Mutating a minibinder against a bacterial PIN domain protein

The target was a bacterial protein containing a PIN domain, a fold commonly found in ribonucleases. Its site was mostly helical, with hydrophobic and aromatic side chains bordered by charged ones.

Target sequence: MVFIDSNILIYTYSKTEPEKKAKVLSLFETENISLSTQVINEFIWIMNRKFDVDMDSLLIISNNFFELFDVSLVSRATIHMAIGLSQKLKYSYWDSLILSSALEKRCNILYTEDMQHGQIIENNLKIINPFV

The starting binder, 81 residues long, had this sequence: NLEEEEEELQRAARRVKARITRIQADLVLDKGGDYVDGGADEGDEEPMSPEEREAAEAELESLMREFRSLKEQRREVRARQ

Predicted structure:
């Protein structure tokens, strides 16, 4: 099982990065994708603010994400682990919350552009930039 | 056997998921007729015709039904194991 961050998900909506879009769609065909409600929230905010996608569309899109993917909730336990990871690993809180969700789902891989490619978190979770 | 059946259903569901994602993105990016960065240049991509948009919306609905059906079939196969 693999976890993706919001930026990876957003590439499926790219007009300017067709090769990255194709790579992410290929991952959707070959991998069991997990994400969290944080990822969905970040997607909604970015698509609305940066790309001017209206809220009616985002309601439909987000409902489809809940059907298409294994979506975990950010809980008190998720938040507490993220705080600990942020202190231990010196990542930002928001990155640590992504890591916490991926670890809770027992994912082996986190796909992201924003963390160090090849790093192994807590001996279980490998960070992969899918574009390198 | 049941293991092979489950794997085939899972592969089919992943293919349908990828198609749904592509069509949903196409519909969203077409809706305003604007470019991502708010650029004034219209030359990059033509909007869908009303007929093309309606066909894409119908295909998206059909694929969502297919995806739900594949998930249910996978649950039934797993329940027999």
């Amino acid at each position: 099982m693999v976890f993706i961050d919001s930026n990876i998900l957003i590439y499926t909506y790219s007009k300017t990065e067709p090769e990255k879009k194709a790579k992410v769609l290929s991952l959707f065909e070959t991998e069991n994708i997990s994400l969290s409600t944080q990822v969905i929230n970040e997607f909604i905010w970015i698509m609305n603010r940066k790309f001017d996608v209206d809220m009616d569309s985002l309601l439909i899109i987000s409902n489809n994400f809940f059907e298409l993917f294994d979506v975990s909730l950010v809980s008190r336990a998720t938040i507490h682990m993220a705080i600990g990871l942020s202190q231990k690993l010196k990542y930002s809180y928001w990155d640590s919350l992504i890591l916490s969700s991926a670890l809770e789902k027992r994912c082996n891989i986190l796909y992201t552009e924003d963390m160090q490619h090849g790093q192994i978190i807590e001996n279980n979770l490998k960070i992969i930039n899918p574009f390198v | 056997n049941l293991e092979e059946e489950e794997e085939e259903l899972q592969r089919a569901a992943r293919r349908v998921k990828a198609r749904i994602t592509r069509i949903q993105a196409d519909l969203v990016l077409d809706k305003g007729g604007d470019y991502v960065d708010g650029g004034a240049d219209e030359g990059d991509e033509e909007p869908m015709s009303p007929e093309e948009r309606e066909a894409a919306e119908a295909e998206l609905e059909s694929l969502m039904r297919e995806f739900r059906s594949l998930k249910e079939q996978r649950r039934e196969v797993r329940a027999r194991q």

The binder laid its first helix across target Y13, L25 and F28, while its second helix met target N64, E67 and L68. All structures and binding outcomes here were computed, and none was measured. Each mutant was compared with the parent sequence, meaning the best design up to that point. Mutations always refer to the binder.

T21V, in the first helix, was predicted to stabilize the complex. Valine packed against target T12, L25 and F28, just as threonine had. Replacing a hydroxyl with a methyl group probably suited this largely nonpolar patch. Nearby, binder K17 left target F28 and gained a hydrogen bond to the backbone of target L68. The mutant became the parent sequence.

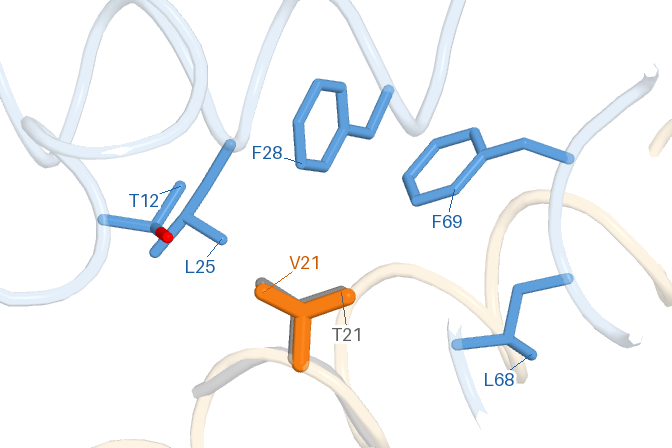
T21V with target T12, L25, F28, L68 and F69, showing the old side chain in gray, the new one in orange and target residues in blue. Here and below, any dashes link polar atoms that lie close in one sampled model; the text counts only contacts that most of the models share.

R14E with K71R was expected to hurt. Binder R14 had lain along target E29, T30 and E31, hydrogen bonding to the E29 backbone and to N32. Glutamate only grazed this stretch and brought negative charge to an acidic edge, a plausible cause of the loss. In the second helix, R71 added a salt bridge to target E67, but the pair was dropped.

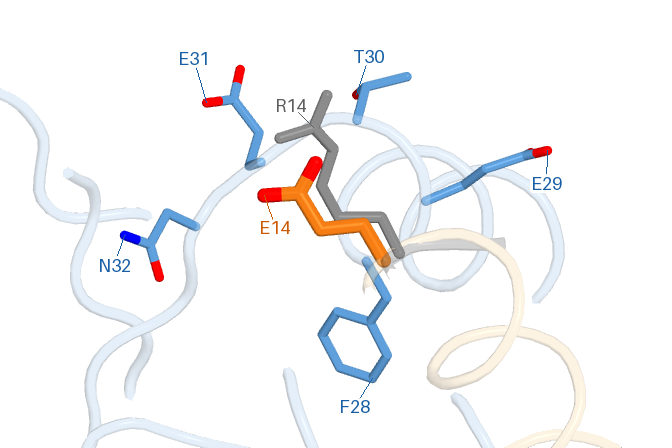
R14E beside target F28, E29, T30, E31 and N32.

Combining R22V, L29W and V36W made no appreciable difference to the prediction. Binder V22 still touched target L25. W29 kept leucine's contacts with target Y13 and K15, reached M47, F51 and V53, and hydrogen bonded to the Y13 backbone. However, W36 in the binder's loop lost hold of target F51, and the salt bridge from binder D26 to target K21 disappeared. Gains and losses may have cancelled, and the parent sequence stood.

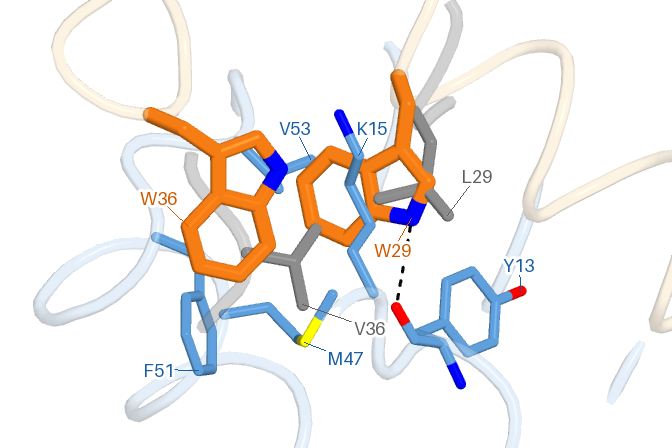
L29W and V36W with target Y13, K15, M47, F51 and V53.

K17T together with D37E was expected to help. Binder T17 packed on target L68 and F69 as lysine had, though without its hydrogen bond to the L68 backbone. In the loop, E37 gave up aspartate's hydrogen bonds to target T16. Removing a charge from beside hydrophobic residues may have been useful, and binder F67 gained contact with target E67, but the contacts did not readily explain the improvement. Both mutations were carried forward.

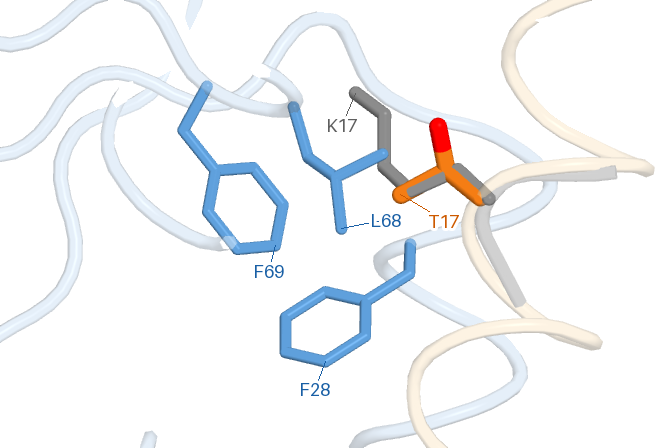
K17T near target F28, L68 and F69.

Q10E and F67K were together predicted to destabilize the complex. Binder Q10 had only brushed target N32, and glutamate made no lasting contact. In the second helix, F67 had packed on target E67 and L68, whereas lysine retained only L68. Trading an aromatic ring for a charged chain probably covered that leucine less well. Neither mutation was kept.

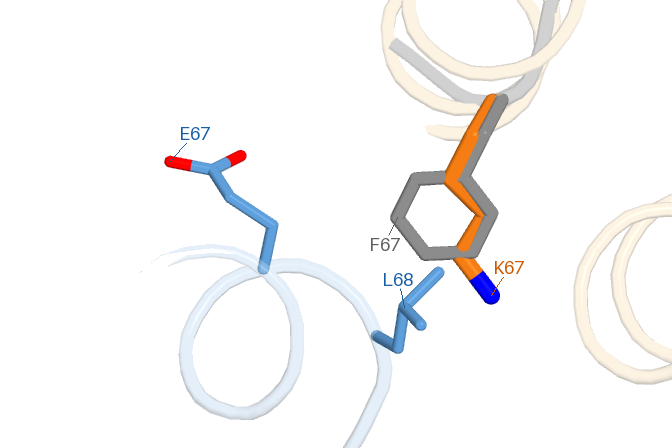
F67K opposite target E67 and L68.

For R15G with R22M, the predicted outcome was essentially unchanged. Binder R15 had hardly reached target E29, so glycine had little contact to lose. Methionine at position 22 rested on target L25 as arginine had, suggesting that this contact needed no positive charge. The parent sequence was retained.

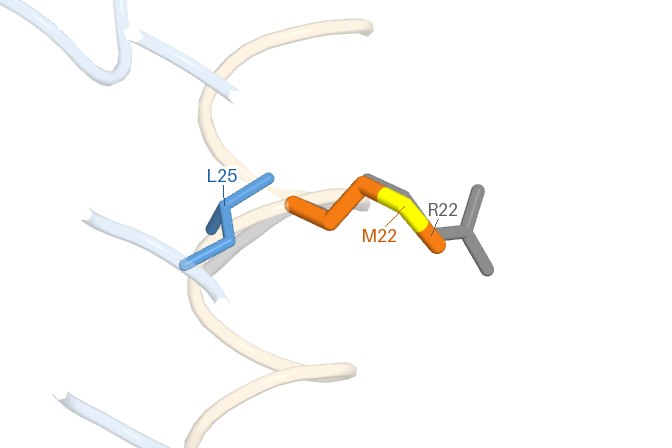
R22M next to target L25.

E42P was expected neither to help nor to hurt. This position lay in the binder's loop, where neither glutamate nor proline held a steady contact with the target. Proline restricts the backbone, but any such stiffening brought no evident benefit, and it was not adopted.

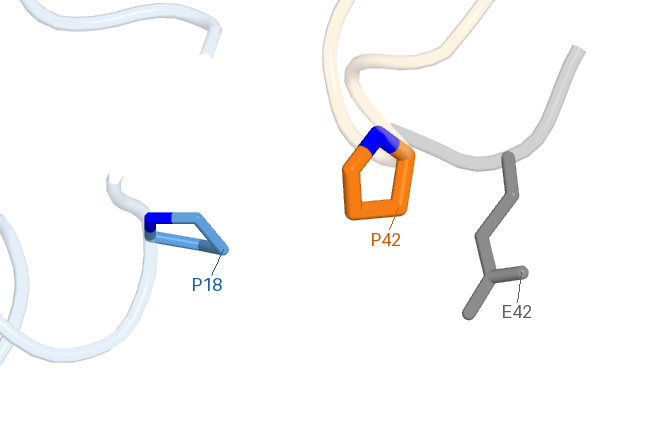
E42P with target P18.

The mutant carrying G32L, G43S and M64W was predicted to stabilize the complex. At the end of the first helix, L32 packed on target V53, where glycine had offered nothing. In the second helix, W64 kept methionine's contacts with target N64 and E67 and extended to L68. S43 in the loop stayed clear of the target. Binder K31 gained a salt bridge to target D54, while binder Q24 lost its contacts with target Y13 and I61. Added hydrophobic burial was a likely explanation, though it could not be assigned to one mutation. This became the parent sequence.

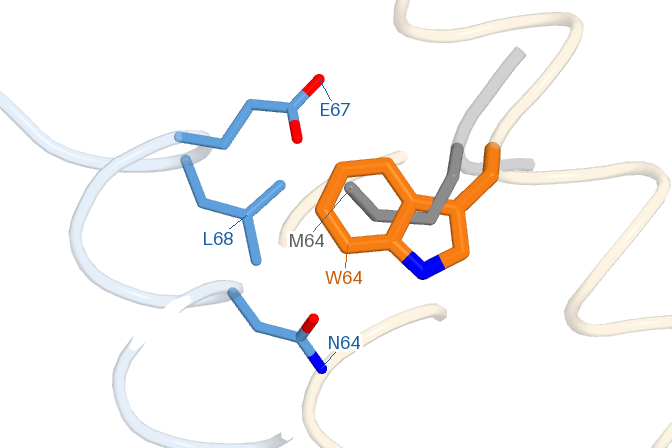
M64W against target N64, E67 and L68.

I20V, A25K and V28F, all in the first helix, were expected to hurt badly. Binder V20 still met target L68, and F28 added target S57 to valine's contacts with Y13, V53 and I61. Alanine at position 25 had sat against target Y13; lysine spread onto target T12 and L25 and came close to the like charge of target K21. Binder V21 lost target T12 and L25, and binder D26 lost its salt bridge. Crowding and repulsion may have disturbed the helix's seating despite the new contacts. The mutant was discarded.

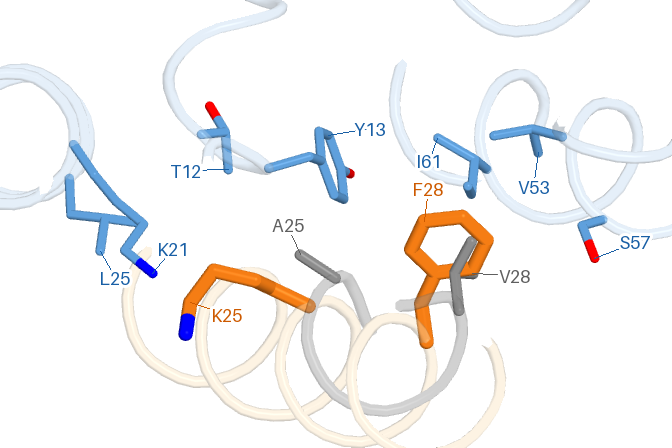
V28F and A25K among target T12, Y13, K21, L25, V53, S57 and I61.

A large destabilization was predicted for R14I, I20A and L29F. In the parent sequence, binder R14 had hydrogen bonded to target E29 and N32, I20 had packed on target L68, and L29 had lain against target Y13 and K15. The mutant could not be placed reliably on the target, so its contacts were unknown. Isoleucine cannot make arginine's side-chain hydrogen bonds and alanine covers less surface than isoleucine, but the cause remained uncertain. None was kept.

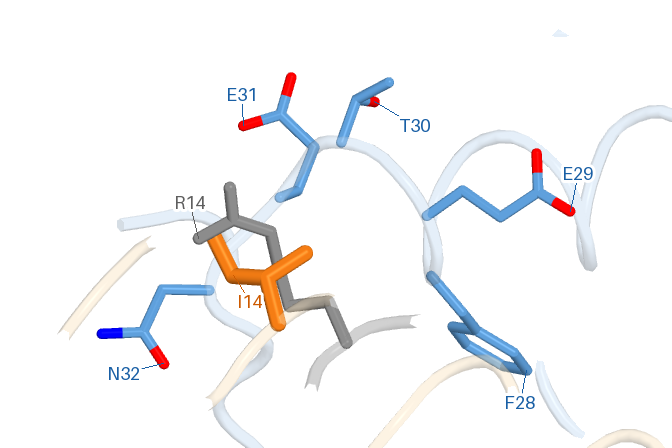
R14I with target F28, E29, T30, E31 and N32.

A18V left the predicted stability about where it was. Alanine had touched target E29, and valine also reached target L25 and F28. Meanwhile binder R22 lost target L25, binder D26 lost its salt bridge to target K21, and binder E45 gained one to target K15. The extra bulk seemed to redistribute contacts without a net gain, so alanine stayed.

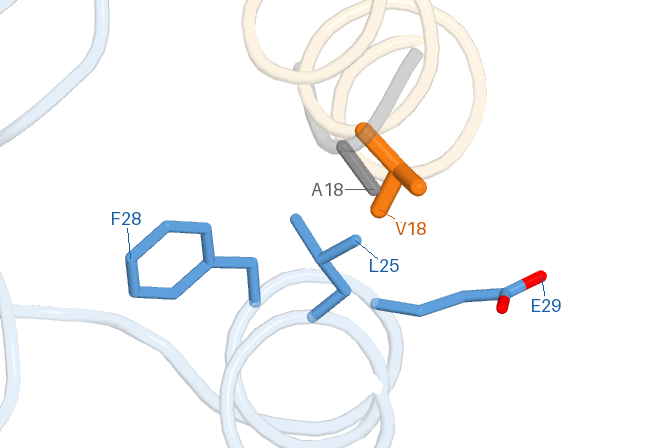
A18V beside target L25, F28 and E29.

On its own, A25G was expected to hurt. The binder's alanine methyl had packed on target Y13, which glycine scarcely touched. Binder A18 picked up target F28, evidently without compensating. Glycine probably left a gap against the tyrosine ring, and it also tends to weaken a helix. The parent sequence kept A25.

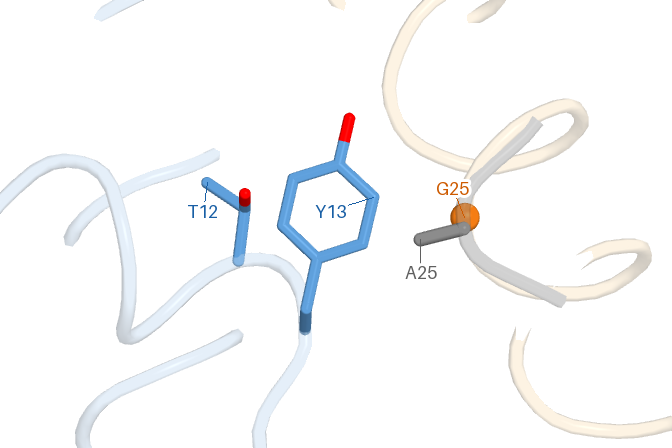
A25G facing target T12 and Y13.

The combination of Q10E, Y35G and G39N was predicted to be roughly neutral. Binder position 10 lost a hydrogen bond to target N32. In the loop, removing Y35 ended its packing on target F51, leaving glycine faintly touching target K15, and N39 found no partner. Those contacts therefore appeared dispensable. Tolerance of Q10E here also pointed to F67K as the likelier problem in their earlier pairing. The mutations were not adopted.

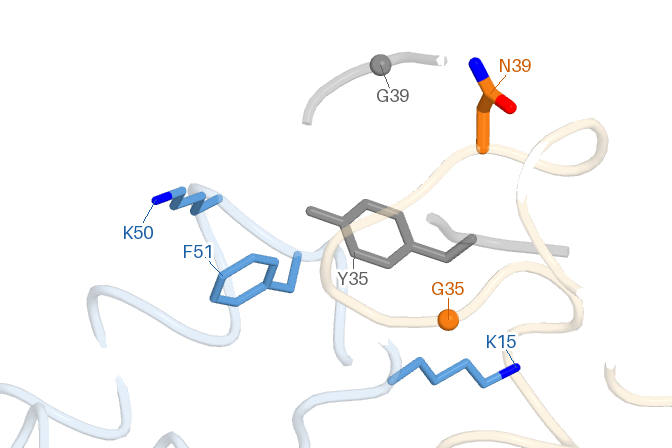
Y35G and G39N with target K15, K50 and F51.

A25G, Y35E and R68A together were predicted to destabilize the complex. Binder G25 again barely met target Y13, and binder V28 lost that tyrosine too. E35 made no contact with target F51. A68 could not form arginine's salt bridge to target E67, although binder K71 took up that role. Since A25G had been unfavorable alone, it may have accounted for the result. The mutant was set aside.

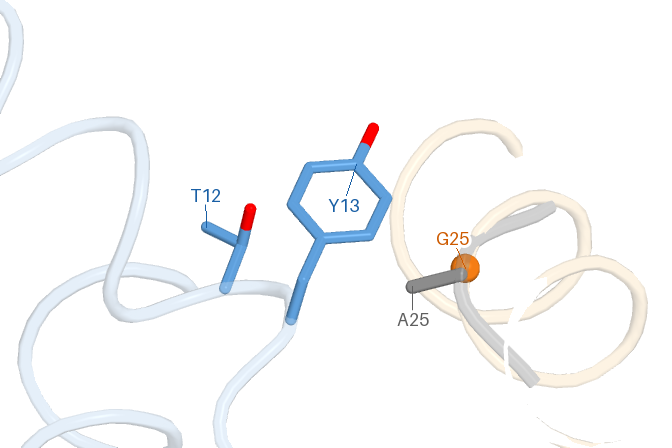
A25G near target T12 and Y13.

Little change was expected from R15K, R22Q and D41Y. Binder K15, like arginine, only skimmed target E29, and loop position 41 remained out of steady contact. Q22 packed on target L25, as arginine, valine and methionine all had, suggesting that a few side-chain carbons were enough there. The parent sequence did not change.

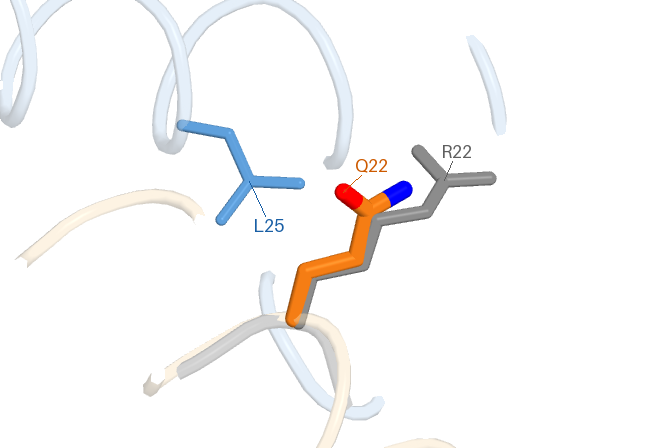
R22Q alongside target L25.

V21T with Q24D and E37T was expected to hurt. Binder T21 kept the contacts with target T12, L25 and F28, but returned a hydroxyl to that patch, reversing an earlier gain. D24 preserved glutamine's hydrogen bond to target N64 while introducing a charge. Loop position 37 had no steady contact before or after, and binder V28 lost target V53. The reversal probably contributed, though Q24D could have as well. These mutations were not carried forward.

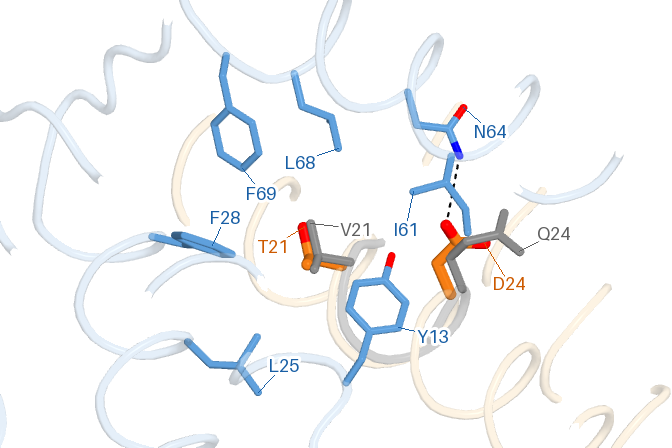
V21T and Q24D with target Y13, L25, F28, I61, N64, L68 and F69.

Q10A with R68K had no clear predicted effect. Binder A10 lost the hydrogen bond to target N32, and K68 did not maintain the salt bridge to target E67. Binder K71 paired with that glutamate instead, and binder K31 gained a hydrogen bond to target S57. Neighboring polar residues seemed able to substitute at the rim, and the parent sequence remained.

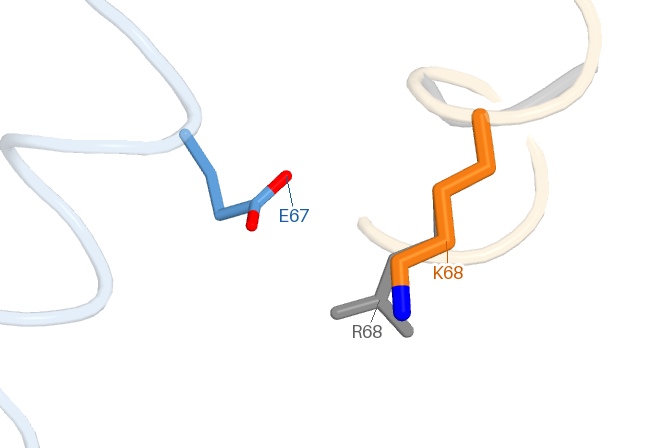
R68K opposite target E67.

The best design overall carried K17T, T21V, G32L, D37E, G43S and M64W. It was predicted to form a far more stable complex than the starting binder, with a confidently modelled interface.

Final sequence: NLEEEEEELQRAARRVTARIVRIQADLVLDKLGDYVEGGADESDEEPMSPEEREAAEAELESLWREFRSLKEQRREVRARQ

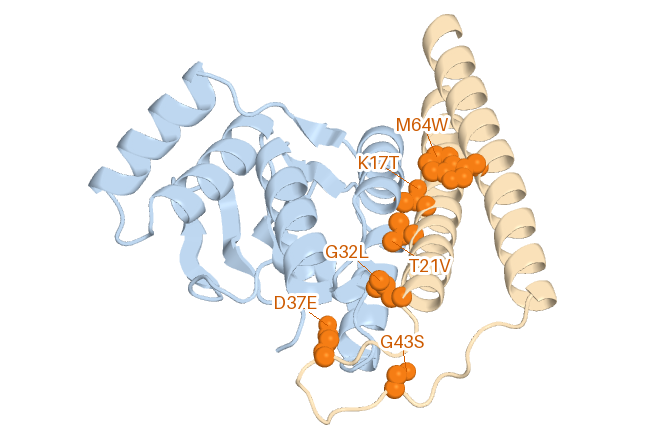
The final complex, with the target in pale blue, the binder in pale orange and side chains that differ from the start as orange spheres.

For this target, the predictions favored a closely fitted, nonpolar face on the binder's first helix. The clearest evidence came from single mutations: valine was preferred to threonine at binder position 21, against target T12, L25 and F28, and alanine to glycine at position 25, against target Y13. Evidence from combined mutations was less direct. It favored binder T17, I20, W64 and F67 around target L68, and binder V28 and L32 over target V53. At the edges, the favored design kept binder R14 along target E29 to N32, with salt bridges from binder D26 to target K21 and from binder K31 to target D54.

The predictions argued against glycine at binder position 25 and, with less certainty, against extra bulk at 25 and 28, lysine at 67, or replacing R14 with an acidic or hydrophobic residue. Binder positions 10, 15, 22 and 68 and much of the loop tolerated the changes described without gain. Additional contacts alone did not ensure a better prediction; this site appeared to want side chains matched to it in size and polarity.